Interviewer: The target is an MmcQ/YjbR family DNA-binding protein from Dialister, and the binder is a nanobody. Both chains are numbered straight through from one, so these aren't the usual antibody numbers.
Target sequence: MRYGDRPDFPWRKYPGYGVFRNHENKKWYGIIVAIPKNKLDGRKDGAVIEVINVKIPPEKGKKFCGTEGIYPAWHMNKKSWVSLILDDTLPDGQIMEFLDESYRLTQKKKSGSKQDTAPHTWIIPANPYYYDIISAFRKTDVVEWKQAGHIEKGDTVYMYMAAPYSAILYRCEAVEVDIPCRKEDKKRERYCMRIRRNKTYDRSFCPLSEMRKRGVPGVRGLRTITAELKRYLDEAK
Starting nanobody: EVQLVESGGGVVQPGGSLRLSCVASRITFSNNFMAWYRQTPGNQRDWLATIMGGGGTMYADSVKGRFTVSRDNAKNTVYLQMNSLRPEDTALYYCRDEQDNYWGQGTLVTVSS
What does the site look like?

Designer: It is aromatic and strongly basic. The target's Trp11, Tyr14, Tyr17, Trp28 and Trp81 offer broad ring surfaces, with Arg12, Lys13, Arg21, Lys26, Lys27, Lys55 and Lys78 among them. A loop from Trp74 to Lys78 forms one edge. The structures are modelled, and every verdict on binding is computed from how a structure prediction model rates the interface, not measured.

Interviewer: What is the expected binding outcome of M52T with Q99Y?

Designer: In the starting nanobody, Met52 lies against the target's Tyr17 and His75. Gln99, in CDR3, pairs backbone to backbone with Trp28 and also touches Met76. Binding is probably much diminished, so the start remains the best design so far. The model finds no dependable placement for this variant, so there are no new contacts to read. One plausible reason is that threonine offers less greasy surface than methionine, while tyrosine is bulky for its spot.

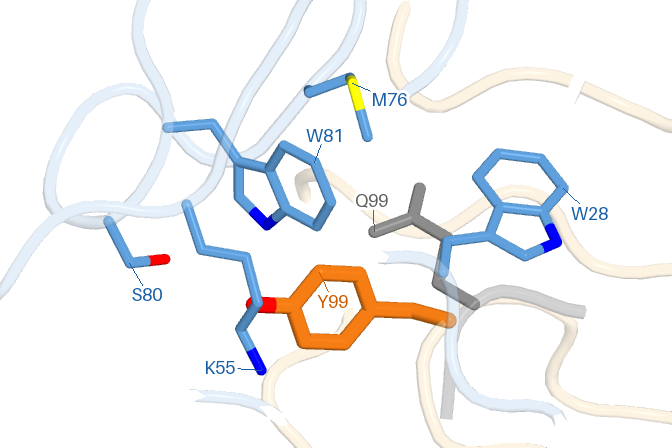
Q99Y laid onto the earlier design's pose, with the old side chain gray, the new one orange, and the target's Trp28, Lys55, Met76, Ser80 and Trp81 blue. In every panel, a dashed line is a polar contact in that particular model; a bond that most other predictions lack is treated as absent in the text.

Interviewer: Is the F33L and N101Q variant better, worse, or the same as the best design so far?

Designer: Phe33, in CDR1, sits against the target's Trp11, Trp28 and Ile31. Asn101, in CDR3, uses its side chain to hydrogen-bond the backbone of Asn25, and it lies against Lys26. The prediction is worse, by a large margin, and neither mutation is kept. Again the pose is unreliable. Leucine lacks the aromatic ring that suits two tryptophans, which may matter, but the pair can't be separated.

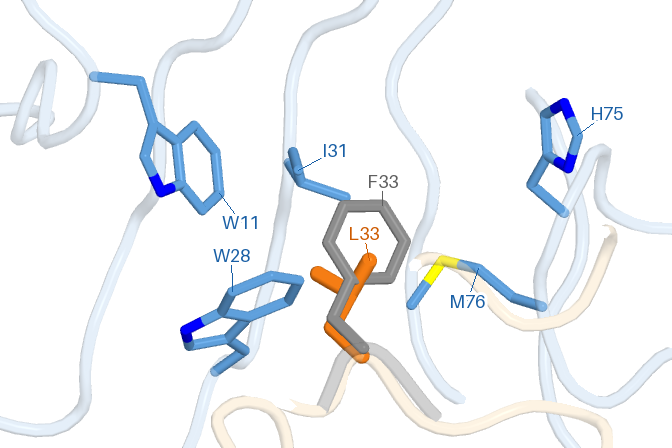
F33L laid onto the earlier design's pose, beside the target's Trp11, Trp28, Ile31, His75 and Met76.

Interviewer: Is M58N with N101D harmful or helpful?

Designer: Met58, in CDR2, covers parts of the target's Trp11, Tyr14 and Tyr17. Asn101 has the Asn25 and Lys26 contacts I just described. Harmful, apparently, and severely so; the start still stands. No trustworthy pose emerges. Asparagine is shorter and more polar than methionine, so lost greasy contact is a possible cause.

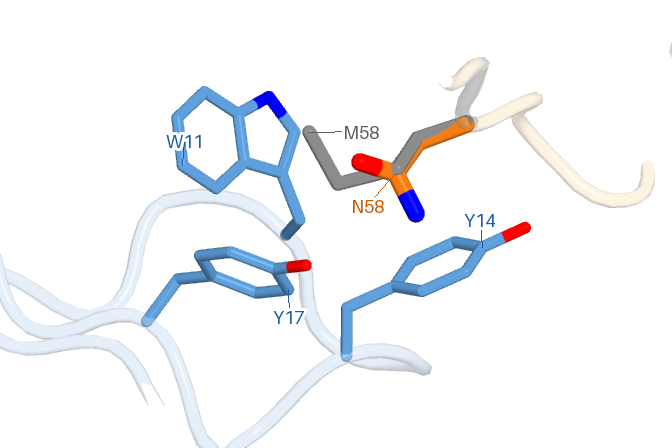
M58N laid onto the earlier design's pose, near the target's Trp11, Tyr14 and Tyr17.

Interviewer: What binding outcome is expected of N31D with D100E?

Designer: Asn31, in CDR1, rests on the target's Met76 and Asn77. Asp100, in CDR3, only grazes Lys27 and Lys55. Binding is probably improved, and both mutations carry forward. Asp31 keeps the same two neighbors, while Glu100 now forms salt bridges with both lysines. Glutamate's extra length probably helps it reach them. Nanobody Glu98 loses its salt bridge with Arg21 in this model, evidently an affordable loss here.

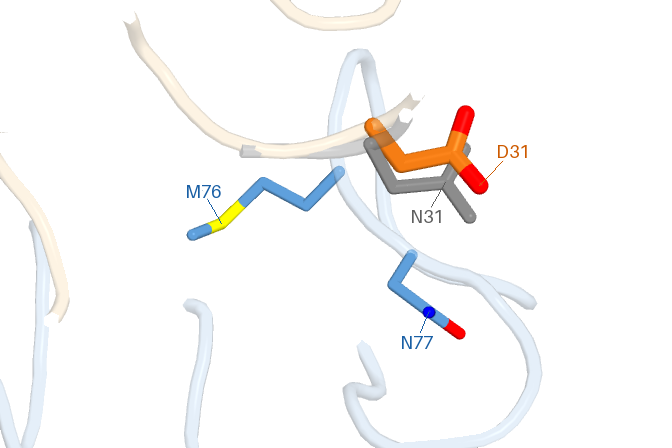
N31D, with the old binder laid onto the new pose, beside the target's Met76 and Asn77.

Interviewer: And S30D with Q99V: better, worse, or the same as that new best?

Designer: Ser30 has no steady contact with the target. Gln99 still pairs with Trp28's backbone and touches Met76. Better, by the prediction, so both mutations stay. Val99 keeps the backbone pairing and adds contact with Trp81, while Asp30 merely comes near Asn77. A compact, greasy side chain seems to suit this pocket of Trp28, Met76 and Trp81, where the larger tyrosine came with a failed pose. The binder also shifts slightly, so the credit isn't cleanly assigned.

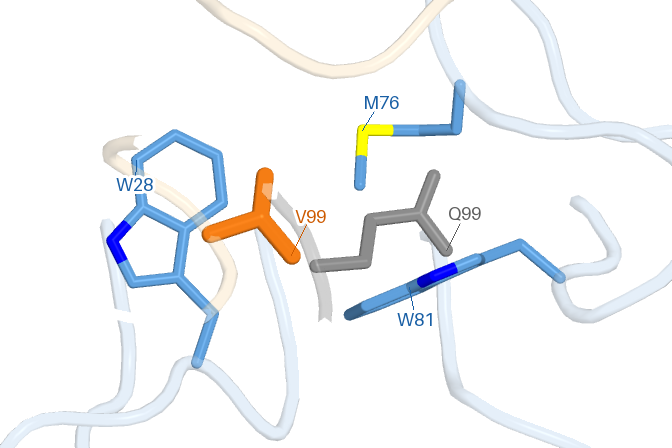
Q99V among the target's Trp28, Met76 and Trp81.

Interviewer: Is T50R with Y102K harmful or helpful?

Designer: Thr50, in CDR2, hydrogen-bonds the target's Trp11. Tyr102, late in CDR3, comes only loosely near Lys27. Harmful, apparently, and by a lot; the best design so far is unchanged. The model can't place this variant with confidence. Both mutations add positive charge facing an already basic surface, a likely source of repulsion.

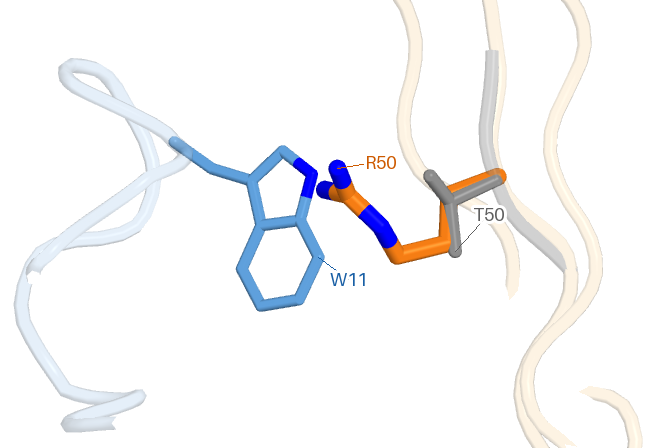
T50R laid onto the earlier design's pose, near the target's Trp11.

Interviewer: What is the expected outcome of D31N with T50A?

Designer: Asp31 now sits loosely near the target's His75, Met76 and Asn77, and Thr50 still bonds Trp11. Binding is probably diminished, though not drastically, and the variant is dropped. Asn31 gains a backbone pairing with Asn77, and Glu98 regains its Arg21 salt bridge. Ala50, however, has no steady contact. It may simply be too small to engage Trp11.

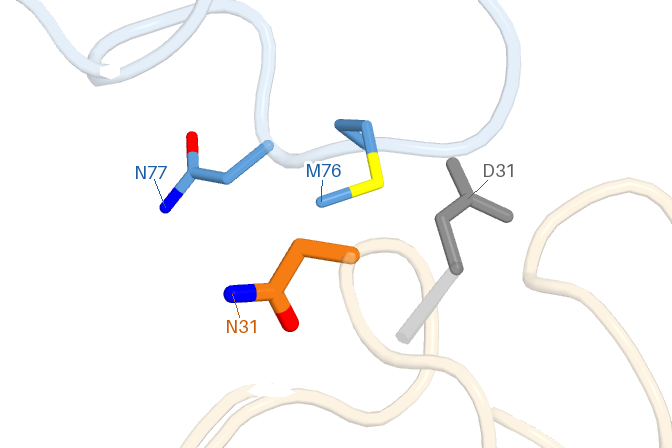
D31N, with the old binder laid onto the new pose, near the target's Met76 and Asn77.

Interviewer: How does G54K with M58D compare with the best design so far: better, worse, or the same?

Designer: Gly54, in CDR2, has no steady contact at this point, while Met58 covers Trp11, Tyr14 and Tyr17. Better, as predicted, and both mutations are kept. Lys54 lies against the target's Trp74 and His75, despite sitting near the like-charged Lys78. Asp58 touches Trp11 and Lys13, and its side chain hydrogen-bonds the backbone of Arg12 and Lys13. A negative charge plausibly suits that basic stretch, which neutral asparagine couldn't offer.

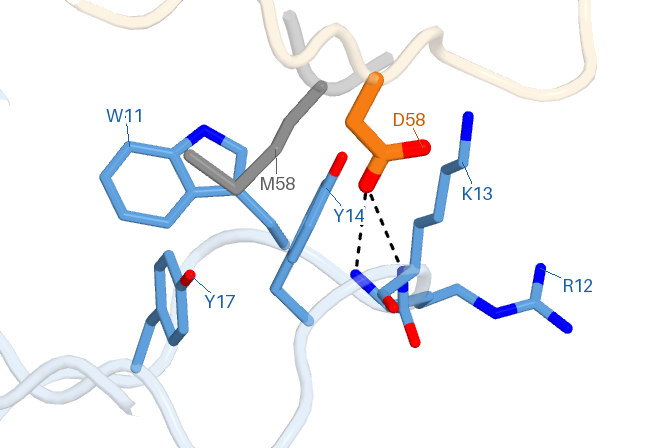
M58D beside the target's Trp11, Arg12, Lys13, Tyr14 and Tyr17.

Interviewer: Is N32T with T50I harmful or helpful?

Designer: Asn32, in CDR1, just reaches the target's Asn77. Thr50 both bonds and lies against Trp11. Helpful, apparently, so this variant becomes the best design so far. Ile50 gives up the hydrogen bond but keeps its contact with Trp11, and Thr32 sits loosely near His75. Ile50's larger greasy surface may suit the tryptophan better. Asp31 also gains a backbone pairing with Asn77, and Glu98 recovers its salt bridge with Arg21.

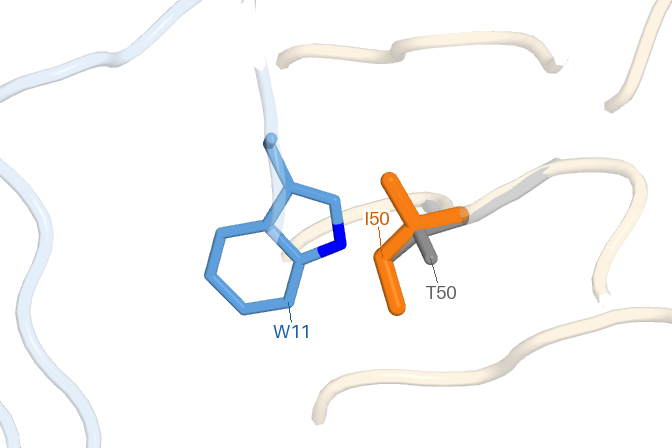
T50I facing the target's Trp11.

Interviewer: What binding outcome is expected of F33L with D58F?

Designer: Phe33 now touches the target's Trp11, Trp28, Ile31, His75 and Met76. Asp58 holds the backbone of Arg12 and Lys13. Binding is probably much diminished, and neither mutation is kept. The pose is not dependable. The variant gives up an aromatic ring at 33 and a negative charge at 58, and either loss could contribute.

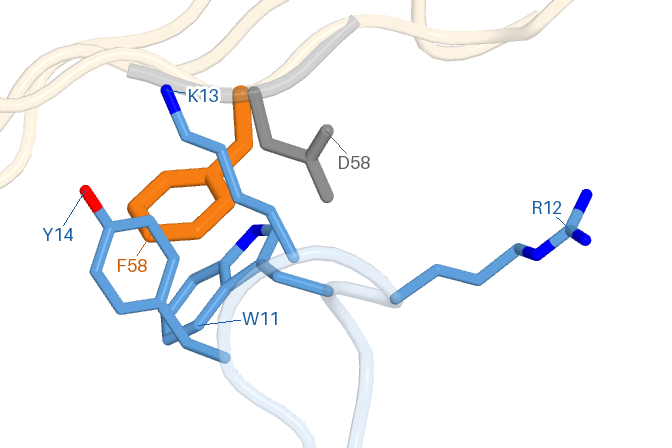
D58F laid onto the earlier design's pose, near the target's Trp11, Arg12, Lys13 and Tyr14.

Interviewer: Is the K54M and D58W variant better, worse, or the same?

Designer: Lys54 lies on Trp74 and His75, and Asp58 keeps its bonds to Arg12 and Lys13. Far worse, the prediction says, so the best design so far holds. Met54 keeps only His75. Trp58 moves onto the target's Tyr14 and Pro15, and the Arg12 and Lys13 bonds disappear. Phe33 and Met52 also lose contact with Trp11. Bulk without charge seems a poor trade at 58.

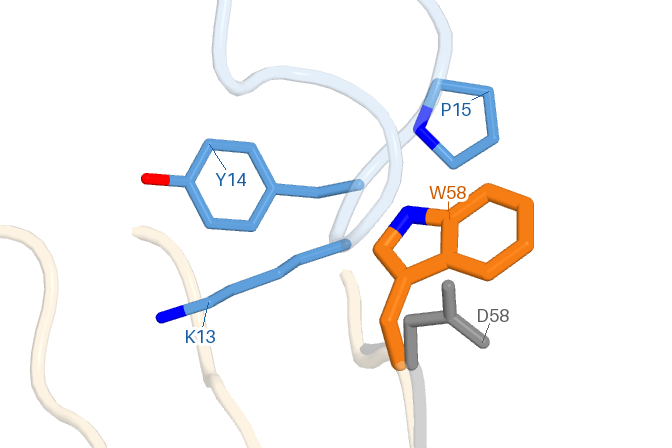
D58W, with the old binder laid onto the new pose, near the target's Lys13, Tyr14 and Pro15.

Interviewer: Is G56D with N101L harmful or helpful?

Designer: Gly56, in CDR2, only skims the target's Tyr14. Asn101 still bonds Asn25's backbone and lies on Lys26. Harmful, apparently, to a moderate degree, and the variant is set aside. Asp56 does gain contacts with Tyr14 and His75, including a hydrogen bond to the histidine. Leu101 touches Lys26 and Lys27 but, having no polar group in its side chain, loses the Asn25 bond. The Glu98 salt bridge goes too.

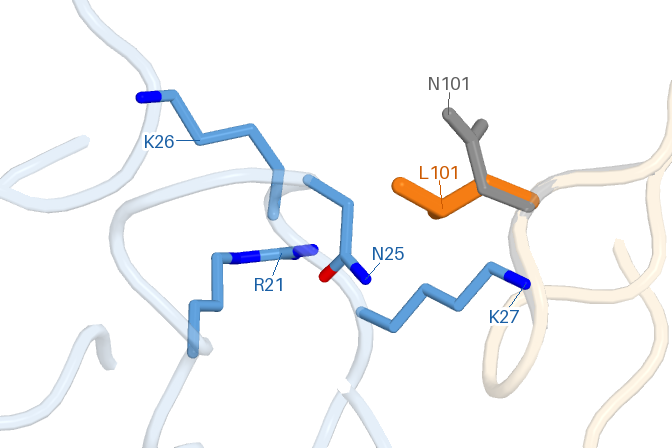
N101L, with the old binder laid onto the new pose, near the target's Arg21, Asn25, Lys26 and Lys27.

Interviewer: What is the expected outcome of E98V with E100D?

Designer: Glu98, in CDR3, forms a salt bridge with the target's Arg21 and also holds Trp28. Glu100 bridges Lys27 and Lys55. Binding is probably much diminished, so both glutamates remain. Val98 still holds Trp28 but can't pair with Arg21. Asp100 keeps the Lys55 salt bridge and loses the one to Lys27. Weaker charge pairing is the likely reason.

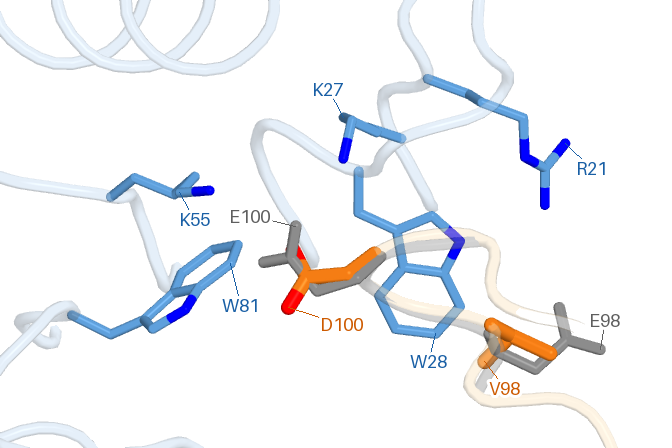
E98V and E100D near the target's Arg21, Lys27, Trp28, Lys55 and Trp81.

Interviewer: Is D31N with N101T better, worse, or the same as the best design so far?

Designer: Asp31 pairs through its backbone with the target's Met76 and Asn77. Asn101 holds Asn25. Worse, on the prediction, and nothing changes in the best design so far. Asn31 keeps only the Asn77 pairing. Thr101 touches Lys26 and Lys27 but not Asn25's backbone, perhaps because its side chain is shorter. The Glu98 salt bridge is lost as well.

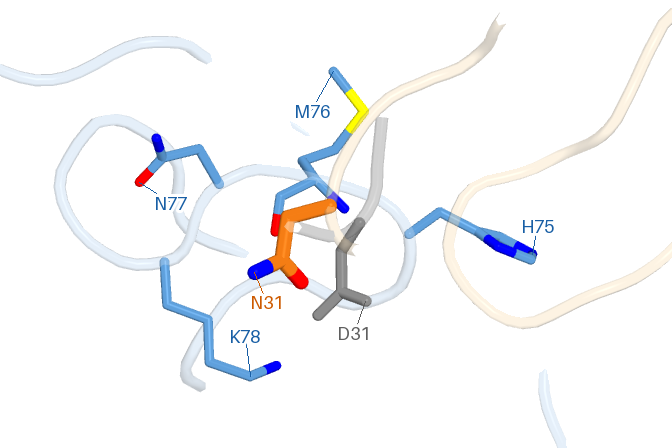
D31N, with the old binder laid onto the new pose, near the target's His75, Met76, Asn77 and Lys78.

Interviewer: Is D31N with E98L harmful or helpful?

Designer: Asp31 has the same Met76 and Asn77 pairings, and Glu98 its Arg21 salt bridge and Trp28 contacts. Harmful, apparently, and strongly; both mutations are dropped. Asn31 keeps all its contacts, so they don't explain the result. Leu98 still holds Trp28 but, being uncharged, can't pair with Arg21, which is the more visible loss.

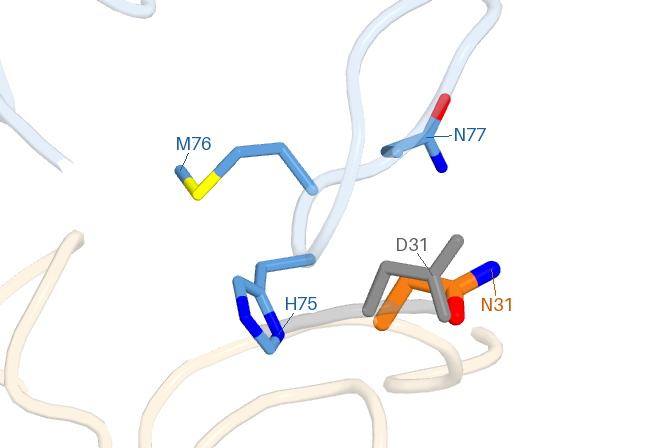
D31N, with the old binder laid onto the new pose, near the target's His75, Met76 and Asn77.

Interviewer: What binding outcome is expected of D31F with R96E?

Designer: Asp31 is still paired with Met76 and Asn77. Arg96, in CDR3, sits near the target's Arg21, an unfavorable match of like charges. Binding is probably diminished, and the best design so far stays. Phe31 has no steady contact. Glu96 removes the like charge but finds no steady partner either. Losing the contacts at 31 may outweigh that relief.

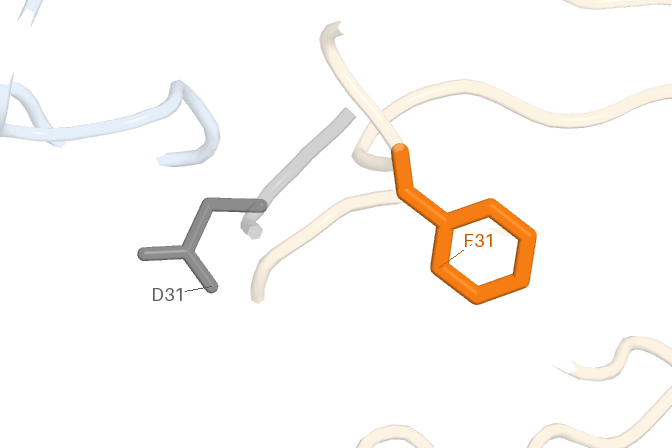
D31F, with the old binder laid onto the new pose and no target residue close enough to be drawn.

Interviewer: So which design finishes as the overall best?

Designer: The one that took on N32T and T50I, on top of N31D, D100E, S30D, Q99V, G54K and M58D. It is predicted to be far better than the start, though whether it really binds is unknown.
Final nanobody: EVQLVESGGGVVQPGGSLRLSCVASRITFDDTFMAWYRQTPGNQRDWLAIIMGKGGTDYADSVKGRFTVSRDNAKNTVYLQMNSLRPEDTALYYCRDEVENYWGQGTLVTVSS

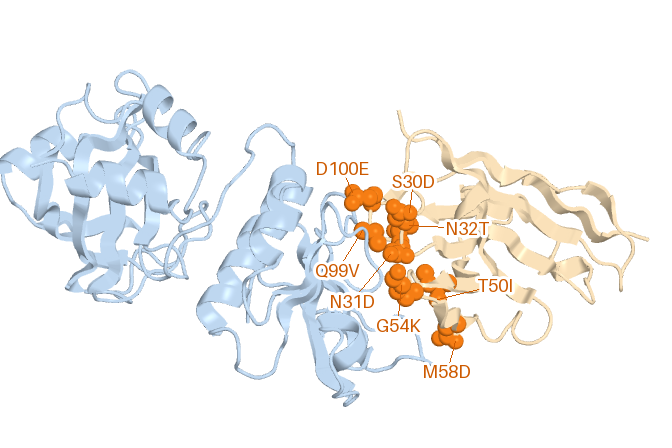
The whole final complex, with the target pale blue, the binder pale orange, and the side chains that differ from the start as orange spheres.

Interviewer: What does this target want from a binder?

Designer: The predictions favor acidic side chains against its basic patches. That means glutamate at 98 for Arg21, glutamate at 100 for Lys27 and Lys55, and aspartate at 58 by Arg12 and Lys13. Asparagine, phenylalanine and tryptophan at 58 all come with large predicted losses.

They favor greasy side chains against the aromatics: phenylalanine at 33, isoleucine at 50 for Trp11, and a compact valine at 99 among Trp28, Met76 and Trp81. Asparagine at 101 looks worth keeping for its bond to Asn25, since all four replacements sit in losing variants. Aspartate at 31 also looks favored, though its contacts don't fully say why. Lysine at 54 is tolerated, probably through Trp74 and His75.

What to avoid is extra positive charge facing Trp11 and Lys27, leucine at 33, and uncharged residues at 98. Since every variant pairs two mutations, each of these lessons is a lean, not a proof.